Engineer: The target is the STAS-like domain-containing protein from Lacticaseibacillus.

Target sequence: MKTLNIKAIIKNDLAVTPEDGELIFKLLNTAIDQKNPIEVNFSGLRTVTTAFLNASIGDLYEKWDSTTLNHFVHLQVNTMTPLQIKKAQSVMENARIKLSQEEIQKDLGEG

Starting binder sequence: NSSSSSLINVLLQLAEILAEAKDSDVEEAKERLDELLDKAMNNPELSKEDKKIIIKIFIAVFDALEKMKQ

Predicted starting complex, target first:
Amino acid sequence: MKTLNIKAIIKNDLAVTPEDGELIFKLLNTAIDQKNPIEVNFSGLRTVTTAFLNASIGDLYEKWDSTTLNHFVHLQVNTMTPLQIKKAQSVMENARIKLSQEEIQKDLGEG
Amino acid sequence: NSSSSSLINVLLQLAEILAEAKDSDVEEAKERLDELLDKAMNNPELSKEDKKIIIKIFIAVFDALEKMKQ
């Protein structure tokens, strides 16, 4: 199983911009298209924002269903801080909910 | 009322966190900065240009905090 190191790809230990997230998205999308399971490694990141996670992982839900994503994209939780895990879980849950066409809210979790 | 009032609010919160960091744990300050940055990146009232300014400032702040840990 191939491992994608975020820090090495974005050449930065701040994973904060949607632009950097898009770099990760493209690599993950290619891996899924090729039917190659891939692990995502978070080692060495000083900070990770939900803006980055939305652009990298959240946006995959617009193209792939949850079963496919769970099969091909594996987050290496042992390389993540508790806060990073919480943010990733929130982003993925919000992405699944947003596909219900009744919710057109960008990053608001509060109603 | 200016379009930059949200940016000023972020900068004031940043200044407060940094002021408190001299009297408290640097790691706690980093966590508060992480939360502030995340909220800022998701704030629709901040323009893309304001968000770029915020990122540049936070890079410098995180670098400065690393040097305080010596």

Analyst: All structures and binding effects discussed here are computed predictions, with none measured in a laboratory.

Engineer: What does D34S+K69M do to the binder?

Analyst: Predicted binding is weaker. In binder helix 2, Asp34 hydrogen-bonds to target Thr47, rests against Leu83 and forms a salt bridge with Lys87. Binder Lys69, in helix 3, has no stable contact. Serine is short and uncharged, but the mutant has no reliable pose, so the cause is uncertain. The start remains the baseline.

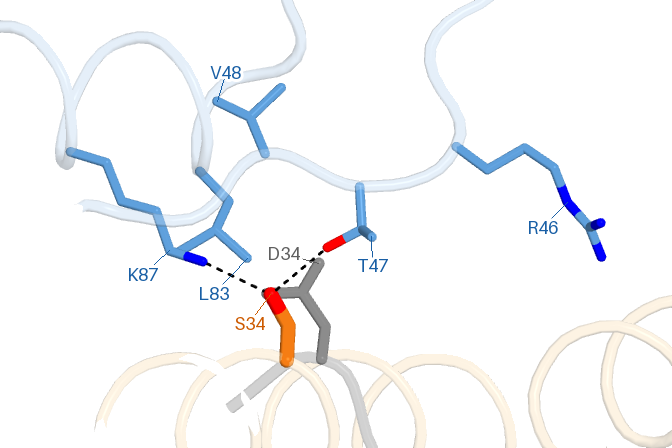
D34S near target Thr47, Leu83 and Lys87, with the old side chain gray, the new one orange and target residues blue. In every panel, a dashed line is a polar contact in that particular model; a bond that most other predictions lack is treated as absent in the text.

Engineer: How does L37M+I55M fare?

Analyst: It gives a predicted loss and is dropped. Binder Leu37, in helix 2, grazes target Val16, Thr47 and Thr49, while Ile55, in helix 3, lies against Val16. Flexible methionines may fit here less well than branched side chains, though the mutant's placement is too uncertain to tell.

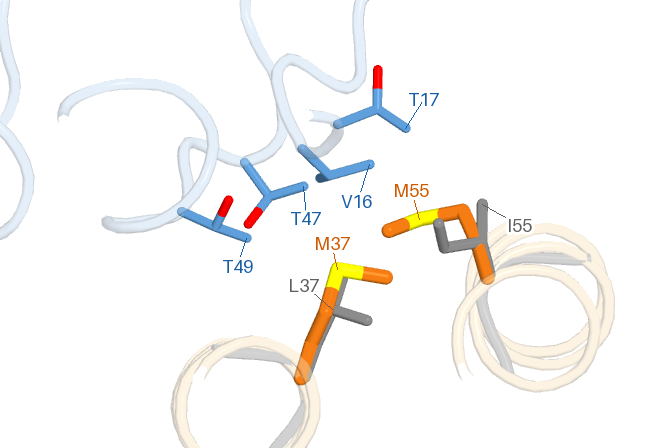
L37M+I55M laid onto the earlier design's pose, near target Val16, Thr47 and Thr49.

Engineer: And D34L+D38F+I59V?

Analyst: Predicted binding is much weaker, so the baseline stands. Binder Asp38, in helix 2, hydrogen-bonds to target Thr50, including its backbone, and pairs with Lys87. Phenylalanine can do neither. The mutant also removes binder Asp34's polar group and shortens Ile59, which contacts target Leu14. With no dependable pose, the blame can't be divided.

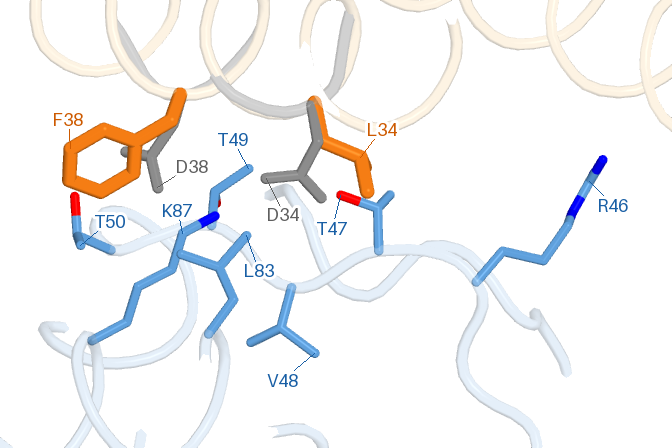
D38F and D34L laid onto the earlier design's pose, near target Thr47, Thr50 and Lys87.

Engineer: What about R32K+K69M?

Analyst: This is a predicted gain, and it becomes the baseline. Neither binder position, in helices 2 and 3 respectively, holds a contact before or after, so the interface doesn't explain it. K69M is evidently tolerable, which casts suspicion on D34S in the first mutant.

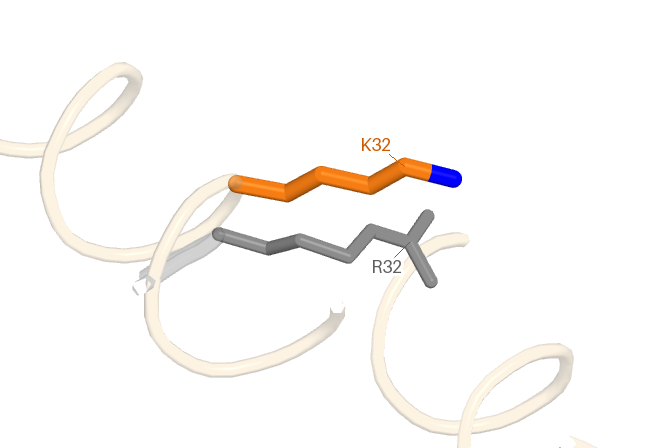
R32K, with no target residue close enough to draw.

Engineer: What happens with L37A+E66V?

Analyst: A large predicted loss rules it out. Alanine removes most of binder Leu37, and valine cannot reproduce the salt bridge from Glu66, in binder helix 3, to target Arg46. Either could matter, and the mutant has no trustworthy pose.

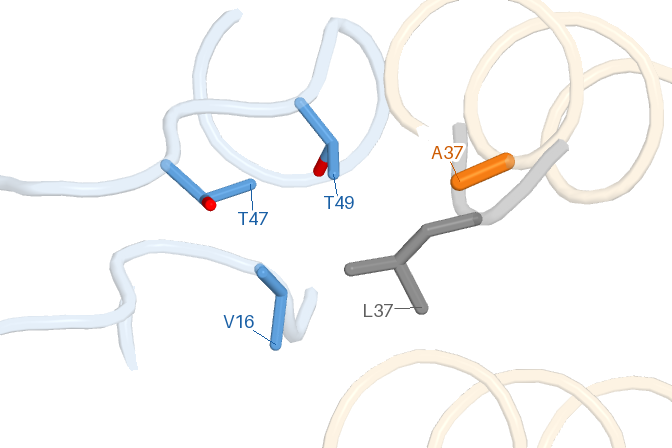
L37A near target Val16, Thr47 and Thr49.

Engineer: How about E27G+I59R?

Analyst: Predicted binding is much stronger, and both edits carry forward. Binder Ile59, in helix 3, offered only packing against target Leu14. Arginine keeps that and adds a hydrogen bond to Asn12 and a salt bridge to Asp13. Its long stem and charged tip seem to suit this mixed loop, despite the like charge of target Arg46 nearby. Binder position 27 makes no steady contact, so I59R is the likelier cause, though it isn't tested alone.

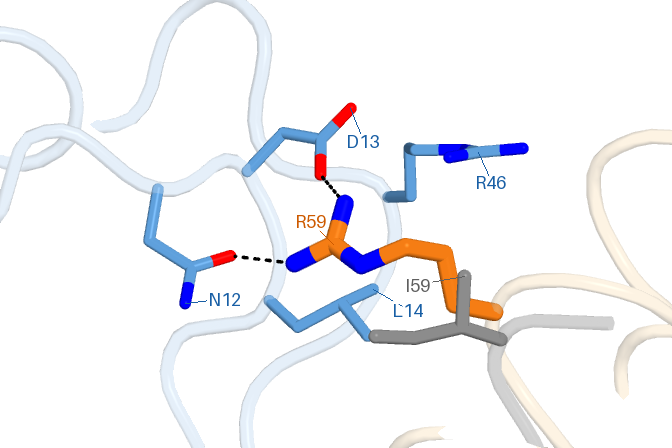
I59R near target Asn12, Asp13, Leu14 and Arg46.

Engineer: What comes of L37A+D38E+E66K?

Analyst: A large predicted loss, leaving the baseline in place. Binder Glu38 preserves the bonds to target Thr50 and Lys87 but no longer packs against Thr49 or Lys87. Binder Ala37 loses touch with target Val16. Binder Lys66 replaces the salt bridge to target Arg46 with a faint contact between like charges. All could contribute.

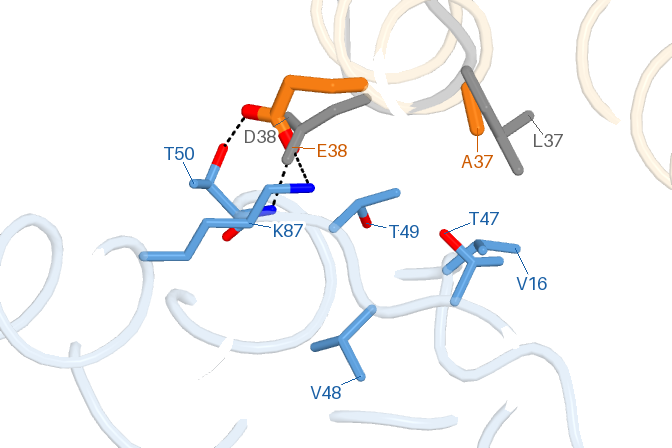
D38E and L37A near target Val16, Thr49, Thr50 and Lys87.

Engineer: And M41V+F62Q?

Analyst: Predicted binding is far weaker, and neither edit stays. In binder helix 2, Val41 sits more snugly against target Val16 and Ala51 than methionine did. However, Gln62 in helix 3 trades phenylalanine's packing on target Leu14 and Thr47 for a hydrogen bond to Thr47, while binder Asp34 loses its own bond to that threonine. The new polar contact may be poor compensation.

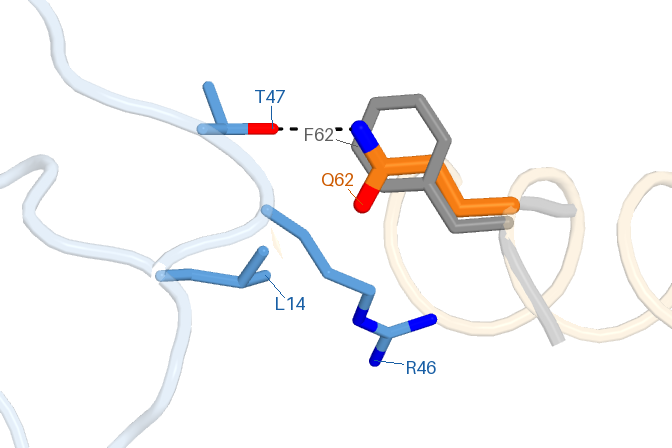
F62Q near target Leu14, Arg46 and Thr47.

Engineer: What does I55F+F62Y do?

Analyst: It brings a large predicted loss and is set aside. Binder Phe55 extends beyond target Val16 to Leu14 and Thr17, and Tyr62 keeps its packing while adding a backbone hydrogen bond with target Arg46. Yet binder Arg59 loses its links to target Asn12 and Asp13. The bulkier neighbors may displace it, costing more than they add.

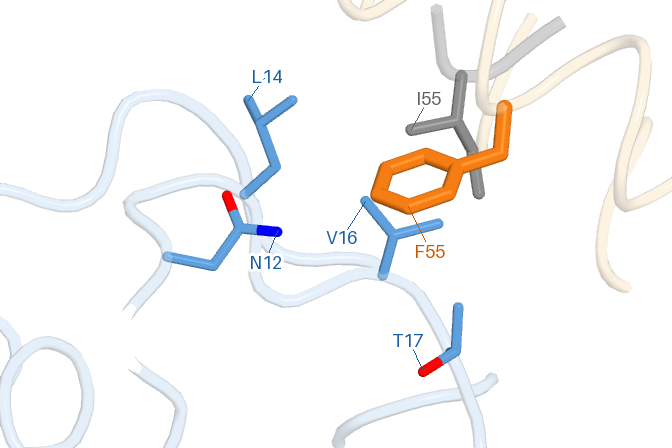
I55F near target Asn12, Leu14, Val16 and Thr17.

Engineer: How does L7K+D34Q+K48R compare?

Analyst: Predicted binding is stronger, making this the baseline. Binder Gln34 keeps the hydrogen bond to target Thr47 and packs against it, giving up Leu83 and the Lys87 salt bridge, so position 34 needn't be charged. Binder Arg48, in helix 3, still pairs with target Glu19, and position 7, in helix 1, stays off the interface.

Packing also shifts: binder Leu37, Met41 and Phe58 pick up target Thr49, Thr17 and Leu14 respectively, while Phe62 leaves Leu14 and Thr47. No single edit can take the credit.

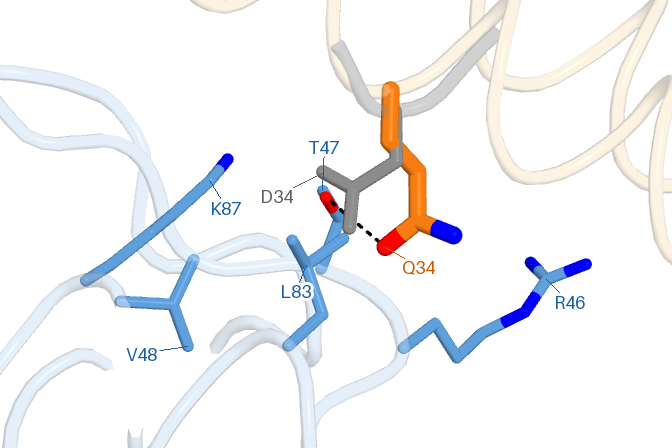
D34Q near target Thr47, Leu83 and Lys87.

Engineer: And Q34S+K52Q+A60K?

Analyst: Predicted binding is about the same, so the baseline holds. Binder Ser34 retains the hydrogen bond to target Thr47 without the packing, and positions 52 and 60, in helix 3, make no lasting contact. Binder Phe62 takes over target Leu14 and Thr47 from Phe58. Serine is tolerated here, so its role in the first mutant's loss may depend on context.

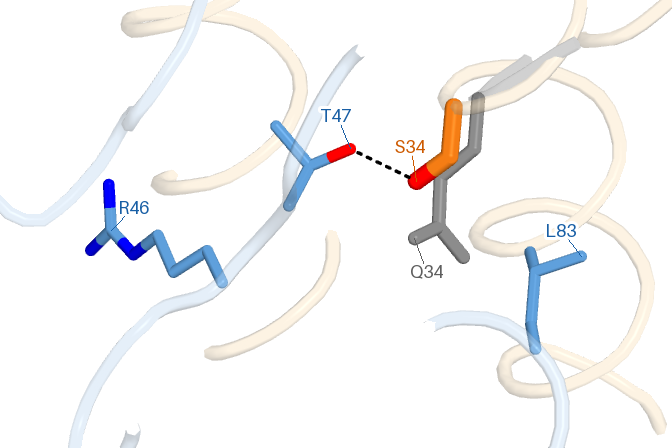
Q34S near target Arg46, Thr47 and Leu83.

Engineer: What about L37I+D63E?

Analyst: Predicted binding is much weaker, and the mutant is dropped. Binder Leu37 was nestled against target Val16 and Thr49, which isoleucine only brushes, and binder Met41 loses target Thr17. Glu63, in binder helix 3, keeps aspartate's salt bridge to target Arg46 and adds packing. That points toward isoleucine's different branching, although the longer acid isn't cleared.

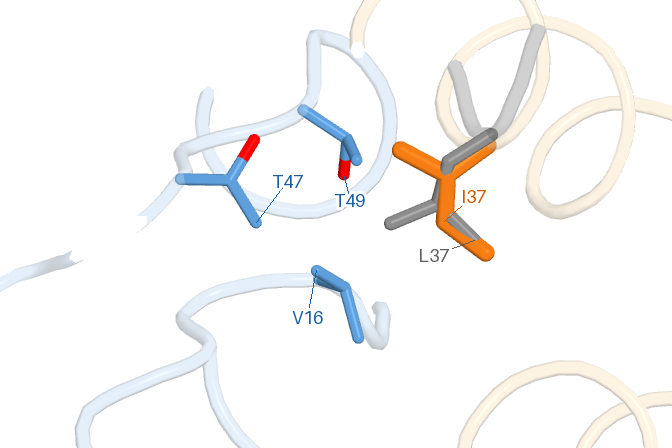
L37I near target Val16, Thr47 and Thr49.

Engineer: What follows from K30H+L46I?

Analyst: There is no real predicted change, and the baseline stays. His30, in binder helix 2, just grazes target Arg46, while binder loop position 46 remains uninvolved. Binder Asn42 gains packing on target Ala51 as Leu37 and Met41 lose some, so those contacts alone don't decide the outcome.

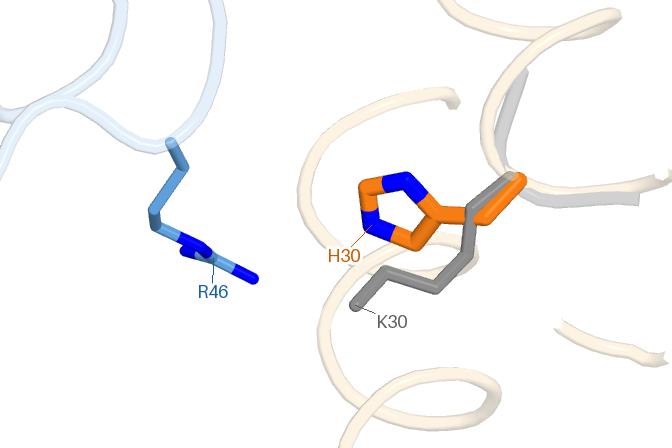
K30H near target Arg46.

Engineer: How does S6L+V26P+E31D+R48K fare?

Analyst: It yields a predicted gain and becomes the baseline. Binder position 48 returns to lysine, still paired with target Glu19. The other edits, in helices 1 and 2, have no steady target contact, and binder Met41 loses target Thr17. The contacts don't account for this gain.

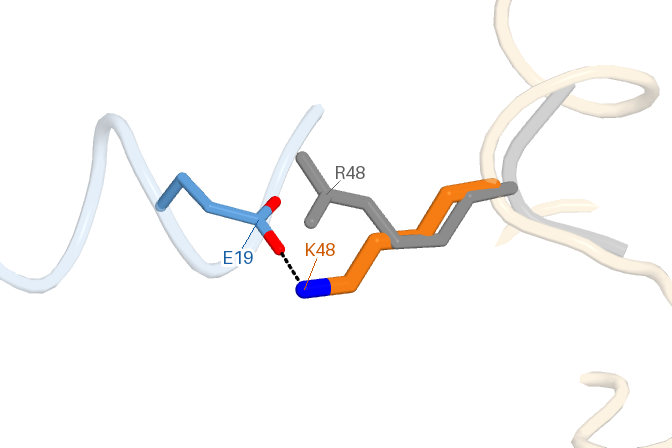
R48K near target Glu19.

Engineer: And N1M+L37M+F62Y?

Analyst: Predicted binding is weaker, so none is kept. Binder Met37 holds target Val16 but loses Thr49, which binder Met41 picks up. Binder Tyr62 lies against target Arg46, as phenylalanine does in this baseline, and adds a hydrogen bond to its backbone. The binder's first residue stays clear. Both L37M and F62Y appeared in earlier losses, so either may be responsible.

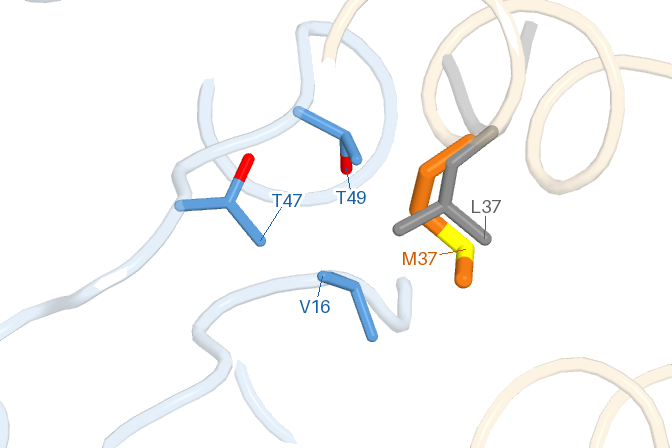
L37M near target Val16, Thr47 and Thr49.

Engineer: What does F58L+R59Q+F62Y do?

Analyst: The predicted loss is large, and the baseline stands. Leucine removes the ring of Phe58, in binder helix 3, which covers target Leu14 and Thr47. Glutamine lacks binder Arg59's charge for target Asp13. Those are plausible costs, but Tyr62 is also present and no convincing pose emerges.

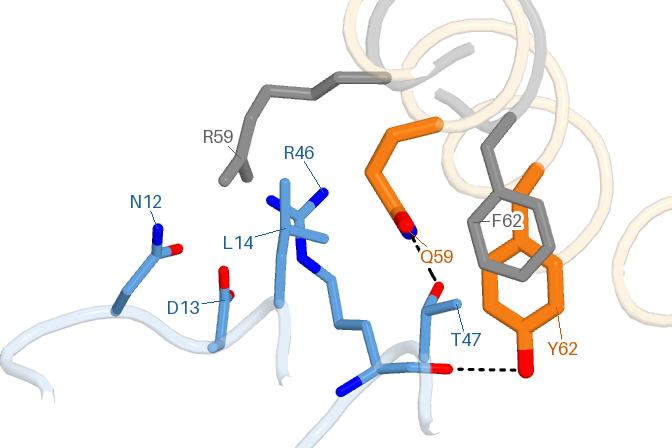
R59Q and F62Y near target Asn12, Asp13, Leu14 and Arg46.

Engineer: How about E35Q+F58N+R59L?

Analyst: Predicted binding is far weaker, so this is discarded. Neutralizing Glu35, in binder helix 2, removes the charge that pairs with target Lys87. Binder Asn58 is small and polar where a ring met target Leu14, and Leu59 cannot bond to target Asn12 or Asp13. These remain inferences, since the mutant can't be placed reliably.

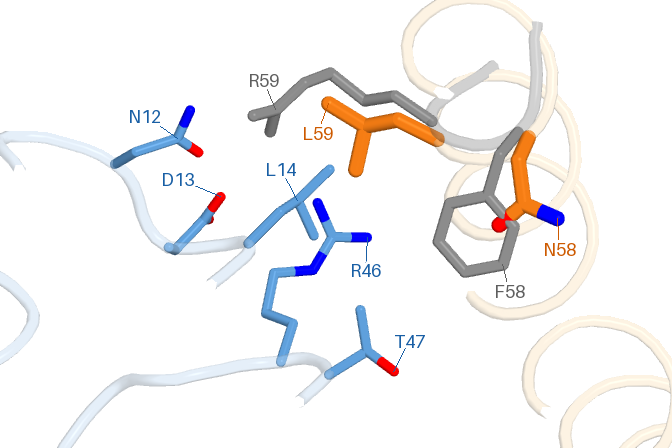
R59L and F58N laid onto the earlier design's pose, near target Asp13, Leu14 and Thr47.

Engineer: And K39A+L65I?

Analyst: Predicted binding is essentially unchanged, and the baseline stays. These binder positions, in helices 2 and 3, hold no target contact with either side chain.

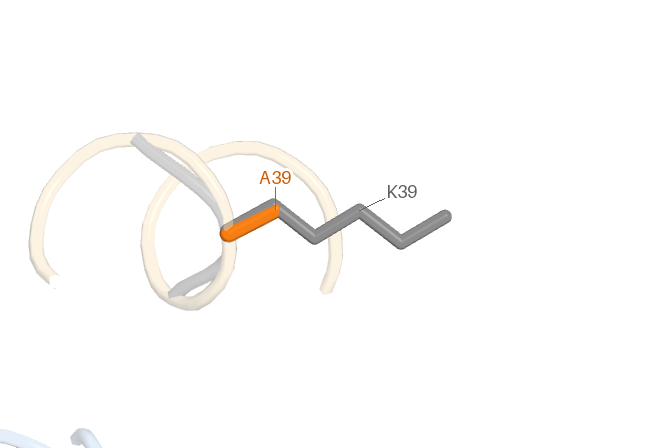
K39A, with no target residue near enough to show.

Engineer: Which design is best overall?

Analyst: The baseline set by S6L+V26P+E31D+R48K. Relative to the start it carries S6L+L7K+V26P+E27G+E31D+R32K+D34Q+I59R+K69M. Its predicted binding is much stronger, and its interface is modelled with confidence.

Final binder sequence: NSSSSLKINVLLQLAEILAEAKDSDPGEAKDKLQELLDKAMNNPELSKEDKKIIIKIFRAVFDALEKMMQ

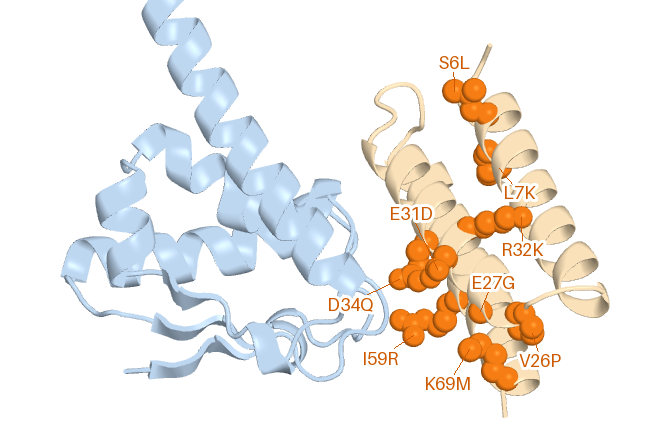
The final complex, with the target pale blue, the binder pale orange and side chains that differ from the start as orange spheres.

Engineer: What does this target want from a binder?

Analyst: The predictions favor a hydrophobic center bordered by matched polar groups. On binder helix 2, that means a hydrogen-bonding residue at 34 for target Thr47, leucine at 37 and methionine at 41 around Val16, aspartate at 38 and asparagine at 42 for Thr50, and acids at 35 and 38 for Lys87.

On binder helix 3, they favor a positive charge at 48 for target Glu19, isoleucine at 55 for Val16, and phenylalanines at 58 and 62 along Leu14, Thr47 and Arg46, with acids at 63 and 66 for Arg46. Arginine at 59, reaching target Asn12 and Asp13, accompanies the largest predicted gain.

The predictions argue against replacing binder Leu37, Asp38, Phe58, Arg59 or Phe62, crowding Arg59, or removing the acid at 66. Because edits always come in groups, these preferences are inferred from combinations, and extra contacts alone don't guarantee a predicted gain.